Target, a DUF4878 domain-containing protein from a Bdellovibrionales bacterium: MKTKIVVLTLVLFLGSSCNRFSVTHKGKAPDEVVKSFVELSATSKDLSDRRRLADFCAGELRRAFERMTDEAFKLSYTTSQLNIKEFSVVSSAIVERQATVRYRVVVENGTGTDPTLEINEREVELTENRGAWFLENIRPYGSDQIAFTHGMIF

Starting design, a 78-residue minibinder: SDDDDDVELILQIQQFFLARLIRRYKNLKKRIENGGGGGEDPDELKELKKLLKQIVKLMKEIIKASNEAEEEEEEEEQ

The predicted pose of the binder on its target:
């Protein structure tokens, strides 16, 4: 009977040695982050995408994604029939650790033989944290607003 | 910065998507009624029913979130 046990602990230590701040959009400019967020929003398929969306956000917007019920998220983001046809940045400005991005997106709303086009113009406020930009607020601007916008954040 | 602010934002997001679903429902219903797709197209009627179910479900979620805000106010008054 061999009683000697060789313990190789060096390899097992690597998994716990570093809790890095890791986001997929680190190093991207504010307008690039906004584009990635809008694209993820339009292509969300299931509940795991809520965490990915929340990871783009900070403050109240992040907490709203985290507190939204599973059913509300599914009805809002994963069952939408939206296809992005065009995304353009109207303006992007950075002042210290804050940024404002205005964008215009053309989405195809609906399916079948005659979908309608929606033009959404939004202003996004972002904050910088440890080399990454995070969305804190999204609100409509311009004249093409959905009537049920509540004069508000989305 | 309280939980009330988070609930208000959730309600605003949900109401935005509700308005979008209602617009899709109205546009599809108008198209079916105008006879362009023939109001007899079973795929369009199925989609209309699906949109209505989604609208009703999202309205229920909005009501639930609103009730949570009312419960928090009642606790603070006590």
């Amino acid at each position: 009977m061999k009683t000697k046990i060789v313990v190789l602990t060096l390899v097992l230590f690597l998994g716990s040695s570093c809790n890095r701040f890791s986001v997929t959009h680190k190093g991207k400019a504010p307008d690039e982050v906004v584009k990635s967020f809008v694209e993820l929003s339009a292509t969300s398929k299931d509940l795991s995408d809520r965490r990915r969306l929340a990871d783009f956000c900070a403050g109240e917007l992040r907490r709203a994604f985290e507190r939204m019920t599973d059913e509300a998220f599914k009805l809002s983001y994963t069952t939408s029939q939206l296809n992005i046809k065009e995304f353009s940045v109207v303006s992007s400005a950075i002042v210290e650790r804050q940024a404002t991005v205005r964008y215009r997106v053309v989405v195809e709303n609906g399916t079948g033989t005659d979908p309608t086009l929606e033009i959404n113009e939004r202003e996004v406020e972002l904050t910088e944290n440890r080399g990454a930009w995070f969305l804190e607020n999204i609100r409509p601007y311009g004249s093409d607003q959905i009537a049920f916008t509540h004069g508000m954040i989305f | 910065s309280d939980d009330d602010d988070d609930v208000e934002l959730i309600l605003q997001i949900q109401q935005f998507f509700l308005a979008r679903l209602i617009r899709r429902y109205k546009n599809l219903k108008k198209r079916i009624e105008n006879g362009g797709g023939g109001g007899e197209d079973p795929d369009e009627l199925k989609e209309l029913k699906k949109l209505l179910k989604q609208i009703v479900k999202l309205m229920k979620e909005i009501i639930k979130a609103s009730n949570e805000a009312e419960e928090e106010e009642e606790e603070e008054e006590q």

The site on the target has a helical part, running from Glu60 to Thr79, that mixes charged and nonpolar side chains. It also takes in strand residues such as Asn109, Thr116 and Glu118, a loop around Asp114, and the tail from Phe148 to Phe154. All mutations are in the binder's two helices.

Every structure and binding outcome here is a computed prediction, with no experimental support. Each variant is compared with the baseline, meaning the best design so far. The first baseline is the starting design, which cannot be placed on the target with confidence.

## Variant 1: position 47

Glutamate 47 to aspartate, in helix 2, gives a binder predicted to be neither stronger nor weaker than the baseline. The side chain shortens and keeps its negative charge. Neither design has a reliable placement from which to read contacts, and the mutation is dropped.

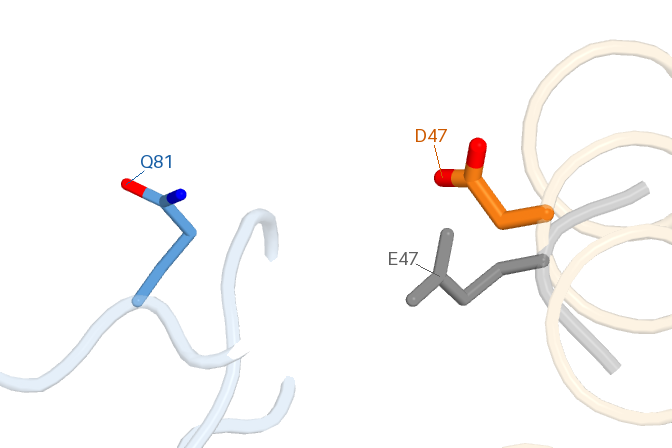
Glutamate 47 to aspartate, with the old side chain in gray, the new one in orange and target Gln81 in blue. Only one of the repeated predictions is pictured each time, with dashes for its possible hydrogen bonds; the text follows the consensus of the predictions, so the two can differ.

## Variant 2: positions 27 and 58

With asparagine 27 to threonine in helix 1 and leucine 58 to tryptophan in helix 2, predicted binding falls short of the baseline. The pair adds a branched side chain and a bulky ring, but the placement remains uncertain and neither can be singled out.

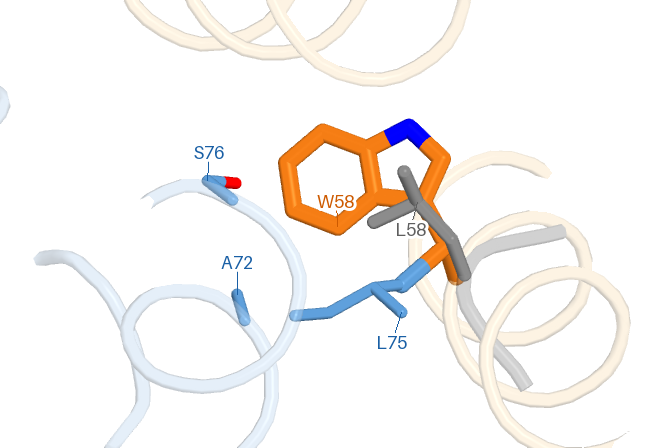
Leucine 58 to tryptophan, with target Ala72, Leu75 and Ser76.

## Variant 3: positions 6, 14 and 72

With aspartate 6 to glutamate and glutamine 14 to lysine in helix 1, plus glutamate 72 to arginine in helix 2, the modelled hold on the target loosens. The binder gains positive charge, but no dependable contacts explain the decline.

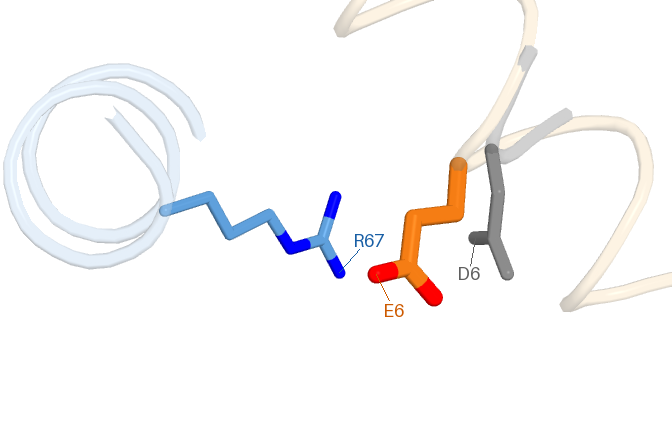
Aspartate 6 to glutamate, with target Arg67 and the old binder laid onto the new pose.

## Variant 4: positions 6, 12 and 61

The variant combining aspartate 6 to glutamate, glutamine 12 to tyrosine and glutamate 61 to tyrosine is predicted to be about equivalent to the baseline. Each helix gains an aromatic ring and position 6 stays acidic. The placement is still unresolved, and the baseline stands.

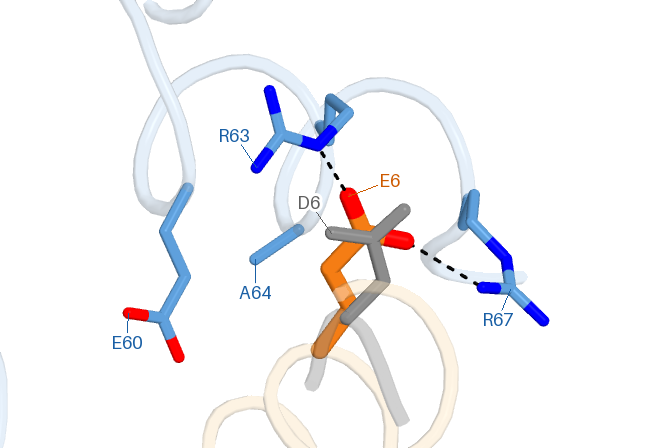
Aspartate 6 to glutamate, with target Glu60, Arg63, Ala64 and Arg67.

## Variant 5: position 13

With isoleucine 13 to asparagine, the computed interaction weakens. A nonpolar side chain in helix 1 becomes a polar amide that favors helices less. Either property could matter, though there are no trustworthy contacts to check.

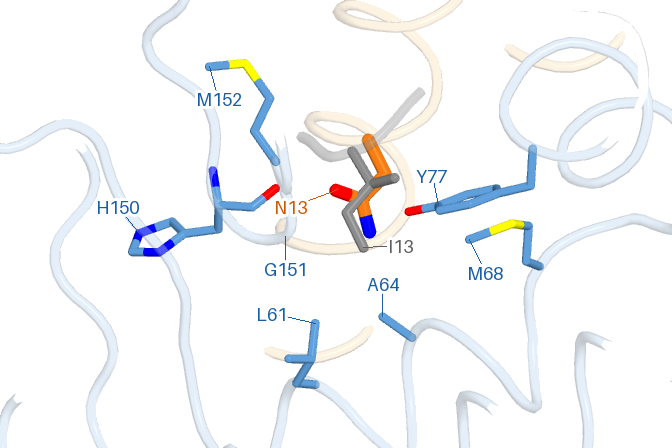
Isoleucine 13 to asparagine, with target Leu61, Ala64, Met68, Tyr77 and Met152.

## Variant 6: positions 13, 17 and 50

Isoleucine 13 to leucine, phenylalanine 17 to lysine and lysine 50 to glutamate are together predicted to leave a poorer binder. Helix 1 trades an aromatic ring for a charge, and a charge in helix 2 reverses. Lost nonpolar surface is a possible cause, but the mutations are not separated and the pose is uncertain.

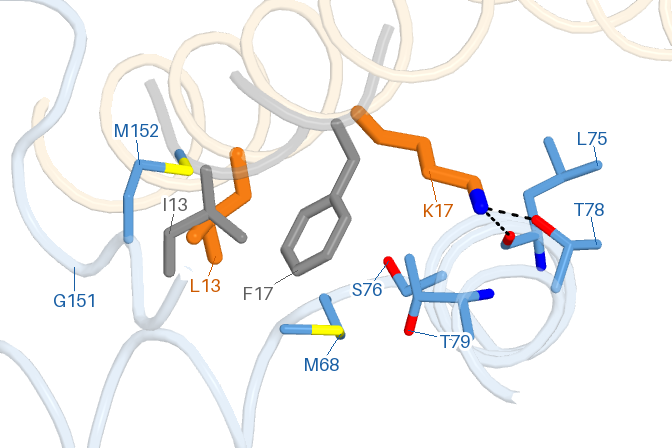
Phenylalanine 17 to lysine and isoleucine 13 to leucine, with target Met68, Leu75, Ser76, Thr79 and Met152.

## Variant 7: positions 16, 50 and 61

Phenylalanine 16 to tyrosine, lysine 50 to leucine and glutamate 61 to glutamine give a binder of about the same predicted strength. Adding a hydroxyl in helix 1 and removing two charges in helix 2 does not settle the placement, and none is retained.

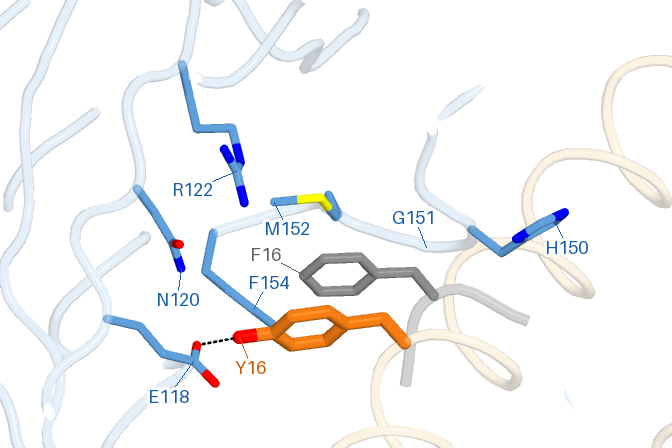
Phenylalanine 16 to tyrosine, with target Glu118, Asn120, Arg122, His150 and Phe154.

## Variant 8: position 54

With glutamine 54 to aspartate, predicted binding parallels the baseline. A shorter, acidic side chain replaces a neutral one in helix 2, again without a well-defined complex. The starting design remains the baseline.

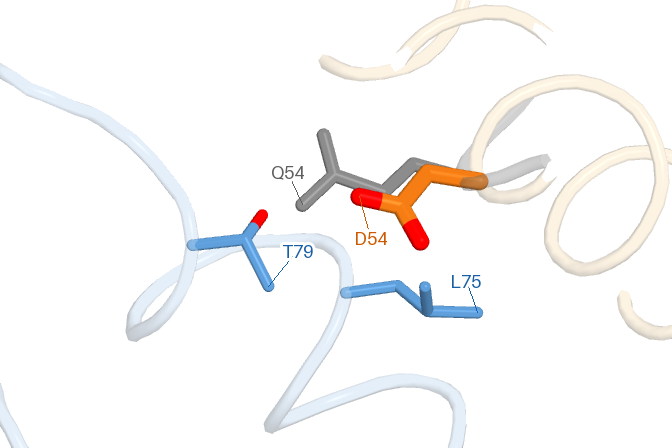
Glutamine 54 to aspartate, with target Leu75 and Thr79.

## Variant 9: position 13

With isoleucine 13 to phenylalanine, the predicted hold loosens. Contacts cannot be assigned. Since both a polar amide and a larger nonpolar ring fare worse than isoleucine, this position may depend on shape as well as hydrophobicity.

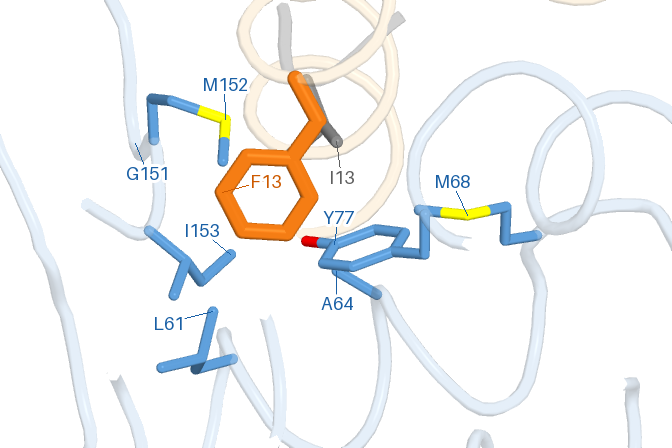
Isoleucine 13 to phenylalanine, with target Leu61, Ala64, Met68, Tyr77 and Ile153.

## Variant 10: position 6

The aspartate 6 to isoleucine variant, set against the baseline, is predicted to be a stronger binder. It also adopts a credible pose, in which binder Ile6 rests against target Arg63, Ala64 and Arg67.

Although two arginines might seem to invite an acid, their aliphatic stems and the alanine methyl offer a nonpolar surface, which isoleucine probably covers better than aspartate. This variant becomes the baseline.

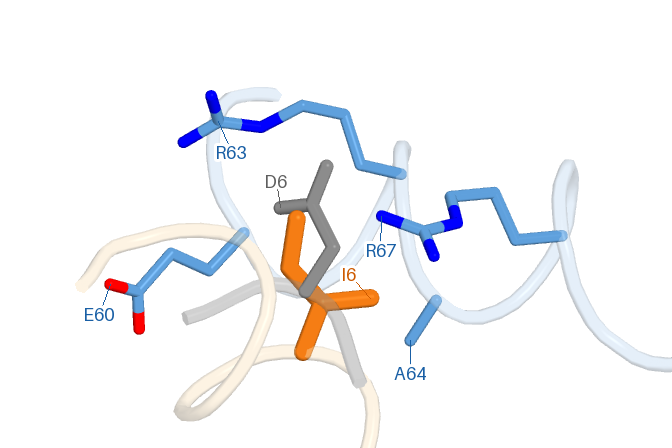
Aspartate 6 to isoleucine, with target Glu60, Arg63, Ala64 and Arg67.

## Variant 11: position 12

With glutamine 12 to phenylalanine, the computed interaction stays about as strong. Binder Gln12 hydrogen bonds to target Thr149, whereas the ring lies against target Arg139, Pro140 and Phe148. Binder Phe16 also gains contact with target Arg122.

Meanwhile, binder Leu9 and Arg20 lose their packing with target Gly151 and Phe154, respectively, and binder Arg24 loses its hydrogen bond to target Gln81. The gains and losses appear to cancel, and Gln12 stays.

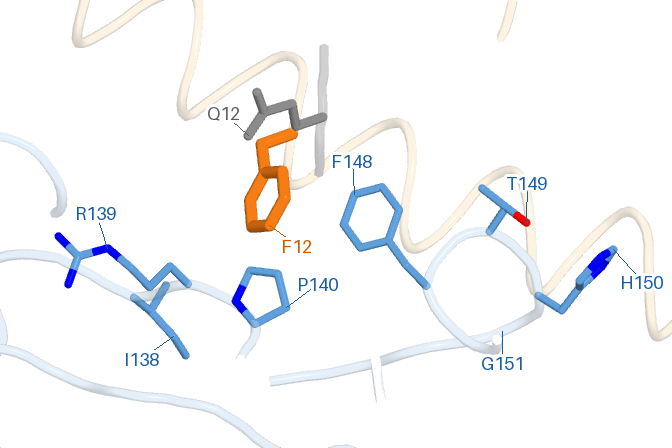
Glutamine 12 to phenylalanine, with target Arg139, Pro140, Phe148 and Thr149.

## Variant 12: positions 2, 20 and 57

Aspartate 2 to threonine, arginine 20 to aspartate and lysine 57 to glutamate are predicted to leave a poorer binder. In helix 1, binder Arg20 forms a salt bridge with target Glu118 and lies against target Leu82, Asn109 and Phe154. The short aspartate manages only a hydrogen bond to Asn109.

In helix 2, binder Glu57 still touches target Leu75 but brings a negative charge near target Glu71. Binder Leu9 and Arg24 lose contacts too. The two charge reversals plausibly outweigh any relief from removing binder Asp2 beside target Glu60, though their shares are unknown.

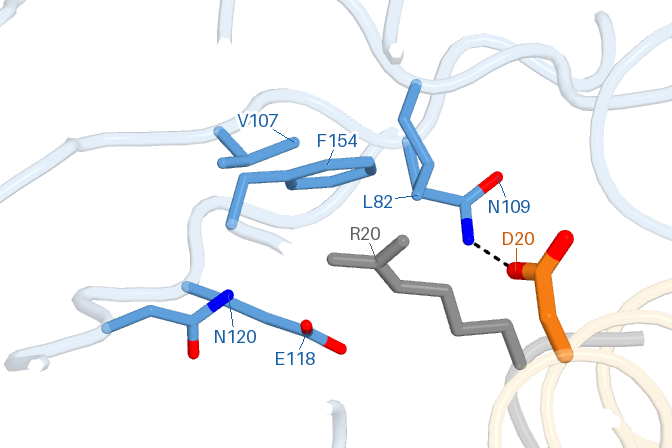
Arginine 20 to aspartate, with target Leu82, Asn109, Glu118 and Phe154.

## Variant 13: position 6

Isoleucine 6 to tyrosine gives a binder predicted to be neither stronger nor weaker. Tyrosine covers the same target residues, Arg63, Ala64 and Arg67, and adds a hydrogen bond to Arg67 and a backbone hydrogen bond with target Glu60.

Among other shifts, binder Arg31 gains a salt bridge to target Asp114 while binder Asp3 loses one to target Arg67. The shared packing may matter more than the added hydrogen bonds. Ile6 is retained.

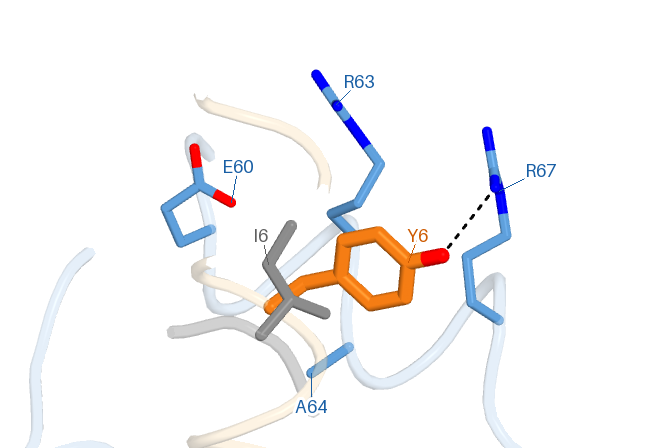
Isoleucine 6 to tyrosine, with target Glu60, Arg63, Ala64 and Arg67.

## Variant 14: positions 54 and 57

With glutamine 54 to tryptophan and lysine 57 to arginine, predicted binding far outperforms the baseline. Binder Gln54 touches target Thr79, while the broad tryptophan ring spans both Thr79 and Leu75. Binder Arg57 keeps the lysine's contact with target Leu75 and adds a salt bridge to target Glu71.

Helix 2 thus appears to bury more nonpolar surface and to pair a charge beside it. Neither mutation is tested alone, so the gain belongs to the pair, and both enter the baseline.

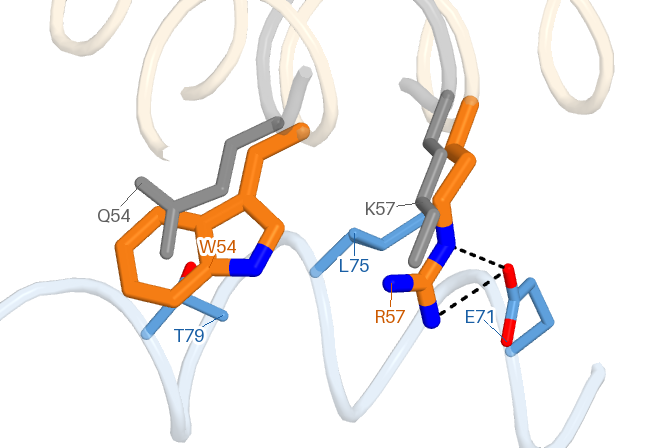
Glutamine 54 to tryptophan and lysine 57 to arginine, with target Glu71, Leu75 and Thr79.

## Variant 15: position 27

With asparagine 27 to arginine, the modelled hold is essentially unchanged. Binder Asn27 only grazes target Asp114 and Thr116. Arginine settles against Thr116, but binder Arg23 loses that contact, suggesting that one side chain replaces another. A salt bridge also appears between binder Glu72 and target Arg67, with no evident net benefit. The mutation is dropped.

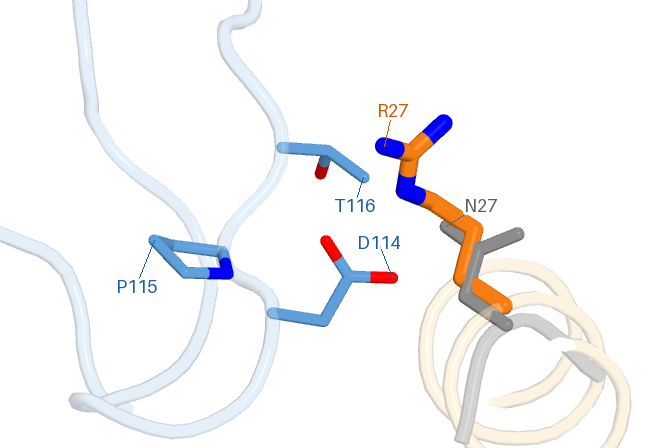
Asparagine 27 to arginine, with target Asp114, Pro115 and Thr116.

## Variant 16: positions 21 and 27

The variant carrying leucine 21 to asparagine and asparagine 27 to tyrosine is predicted to be about equivalent to the baseline. Position 21, in helix 1, makes only glancing contact with target Leu75 in either form. Binder Tyr27 lies against target Asp114 and Thr116 and hydrogen bonds to Asp114.

Binder Arg31 gains a salt bridge to that aspartate, while binder Arg24 shifts its hydrogen bonding from the target backbone at Thr79 to Thr111 and Asp114. Binder Arg23 loses target Thr116. Extra contacts around this loop seem to add little, and the baseline stands.

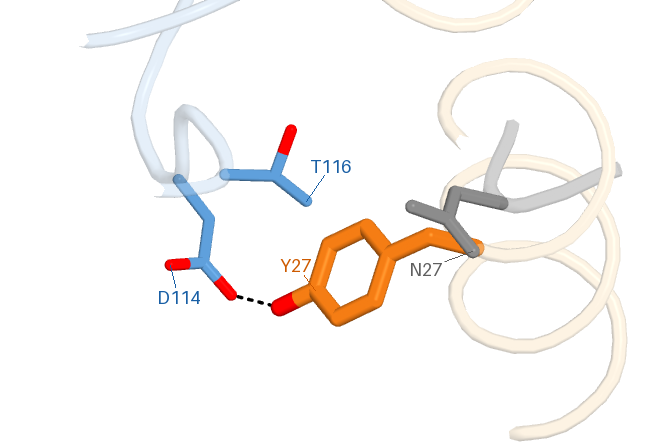
Asparagine 27 to tyrosine, with target Asp114 and Thr116.

## Variant 17: positions 6, 24 and 57

With isoleucine 6 to valine, arginine 24 to histidine and arginine 57 to tyrosine, the computed interaction is greatly weakened, and the binder no longer has a reliable placement.

In the baseline, binder Ile6 covers the patch around target Ala64. Binder Arg24, in helix 1, hydrogen bonds to the backbone of target Thr79 and touches target Asn109 and Gly110, while binder Arg57 pairs with target Glu71. Valine and histidine have less reach, and tyrosine lacks the positive charge, so several anchors may fail at once.

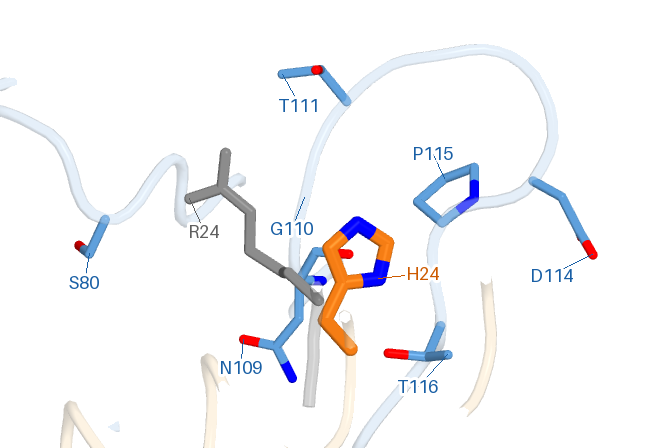
Arginine 24 to histidine, with target Ser80, Asn109, Gly110 and Asp114.

## Variant 18: positions 14, 20 and 28

Glutamine 14 to serine, arginine 20 to valine and leucine 28 to isoleucine, all in helix 1, are predicted to leave a far poorer binder. The pose again becomes uncertain.

In the baseline, binder Gln14 touches target Ala72, and binder Leu28 has no consistent target contact. Losing binder Arg20 is the likeliest cause, since valine can neither form the salt bridge to target Glu118 nor match arginine's reach. This agrees with variant 12, although neither isolates position 20.

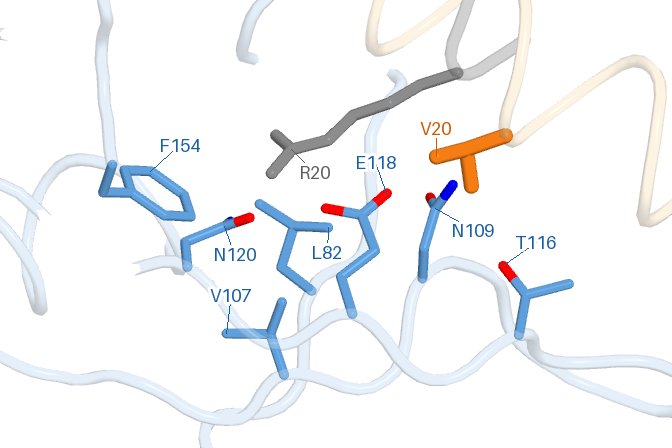
Arginine 20 to valine, laid onto the earlier design's pose, with target Leu82, Asn109, Glu118 and Phe154.

## Variant 19: positions 9, 10 and 15

Leucine 9 to isoleucine, isoleucine 10 to methionine and glutamine 15 to lysine, all in helix 1, give a binder predicted to be stronger than the baseline. Binder Met10 keeps the contacts with target Ala64 and Arg67 and extends to target Met68. Binder Ile9 retains target Glu60 and Ala64 but gives up Leu61, His150 and Gly151. Position 15 has no persistent target contact before or after.

Elsewhere, binder Glu72 gains a salt bridge to target Arg67, and binder Arg23 loses its packing with target Thr116. Both shifts also occur in variant 15 without benefit, so the flexible methionine's added nonpolar contact is a plausible explanation, though it is not isolated. All three mutations are kept.

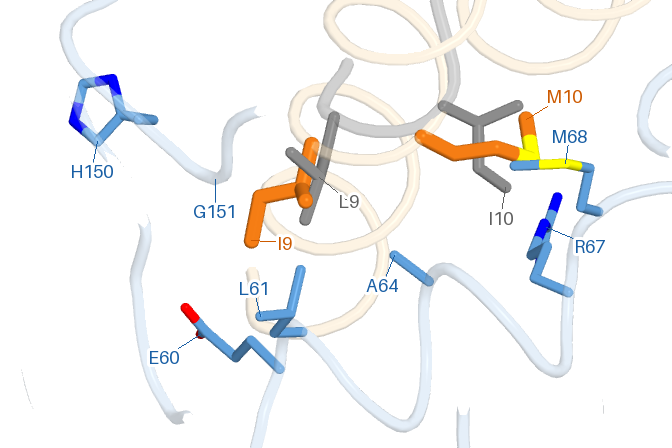
Leucine 9 to isoleucine and isoleucine 10 to methionine, with target Glu60, Ala64, Arg67, Met68 and His150.

## The resulting design

Variant 19 is the best design overall, with a confidently modelled interface and far better predicted binding than the start. It carries aspartate 6 to isoleucine, leucine 9 to isoleucine, isoleucine 10 to methionine, glutamine 15 to lysine, glutamine 54 to tryptophan and lysine 57 to arginine.

Final sequence: SDDDDIVEIMLQIQKFFLARLIRRYKNLKKRIENGGGGGEDPDELKELKKLLKWIVRLMKEIIKASNEAEEEEEEEEQ

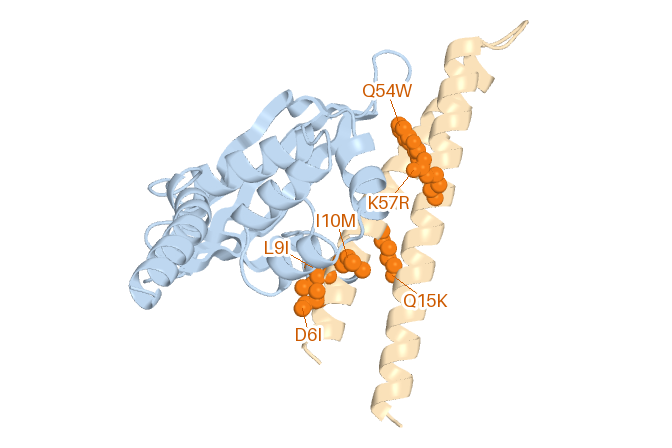
The whole final complex, with the target in pale blue, the binder in pale orange and side chains that differ from the start as orange spheres.

## What this target wants from a binder

The predictions favor a largely nonpolar face on helix 1. At binder position 6, isoleucine or tyrosine suits the surface around target Arg63 and Ala64 better than aspartate. Binder Ile9, Met10 and Ile13 continue this face across target Ala64, Met68 and Tyr77. The rings of binder Phe16 and Phe17 meet the target's tail at Phe148, Ile153 and Phe154.

Farther along that helix, the models favor long, positively charged side chains. Binder Arg20 and Arg23 pair with target Glu118, and binder Arg24 reaches the backbone of target Thr79. On helix 2, they favor tryptophan at 54 together with arginine at 57, covering target Leu75 and Thr79 and pairing with target Glu71. This combination gives the largest predicted gain of any step.

The predictions argue against asparagine or phenylalanine at binder position 13. They also disfavor shortening binder Arg20 or Arg24 and removing the positive charge at 57, although that evidence comes from combined mutations, one set of which also puts valine at 6. Larger side chains at binder positions 12 and 27 make new contacts without improving predicted binding, so a new contact is best judged alongside those it displaces.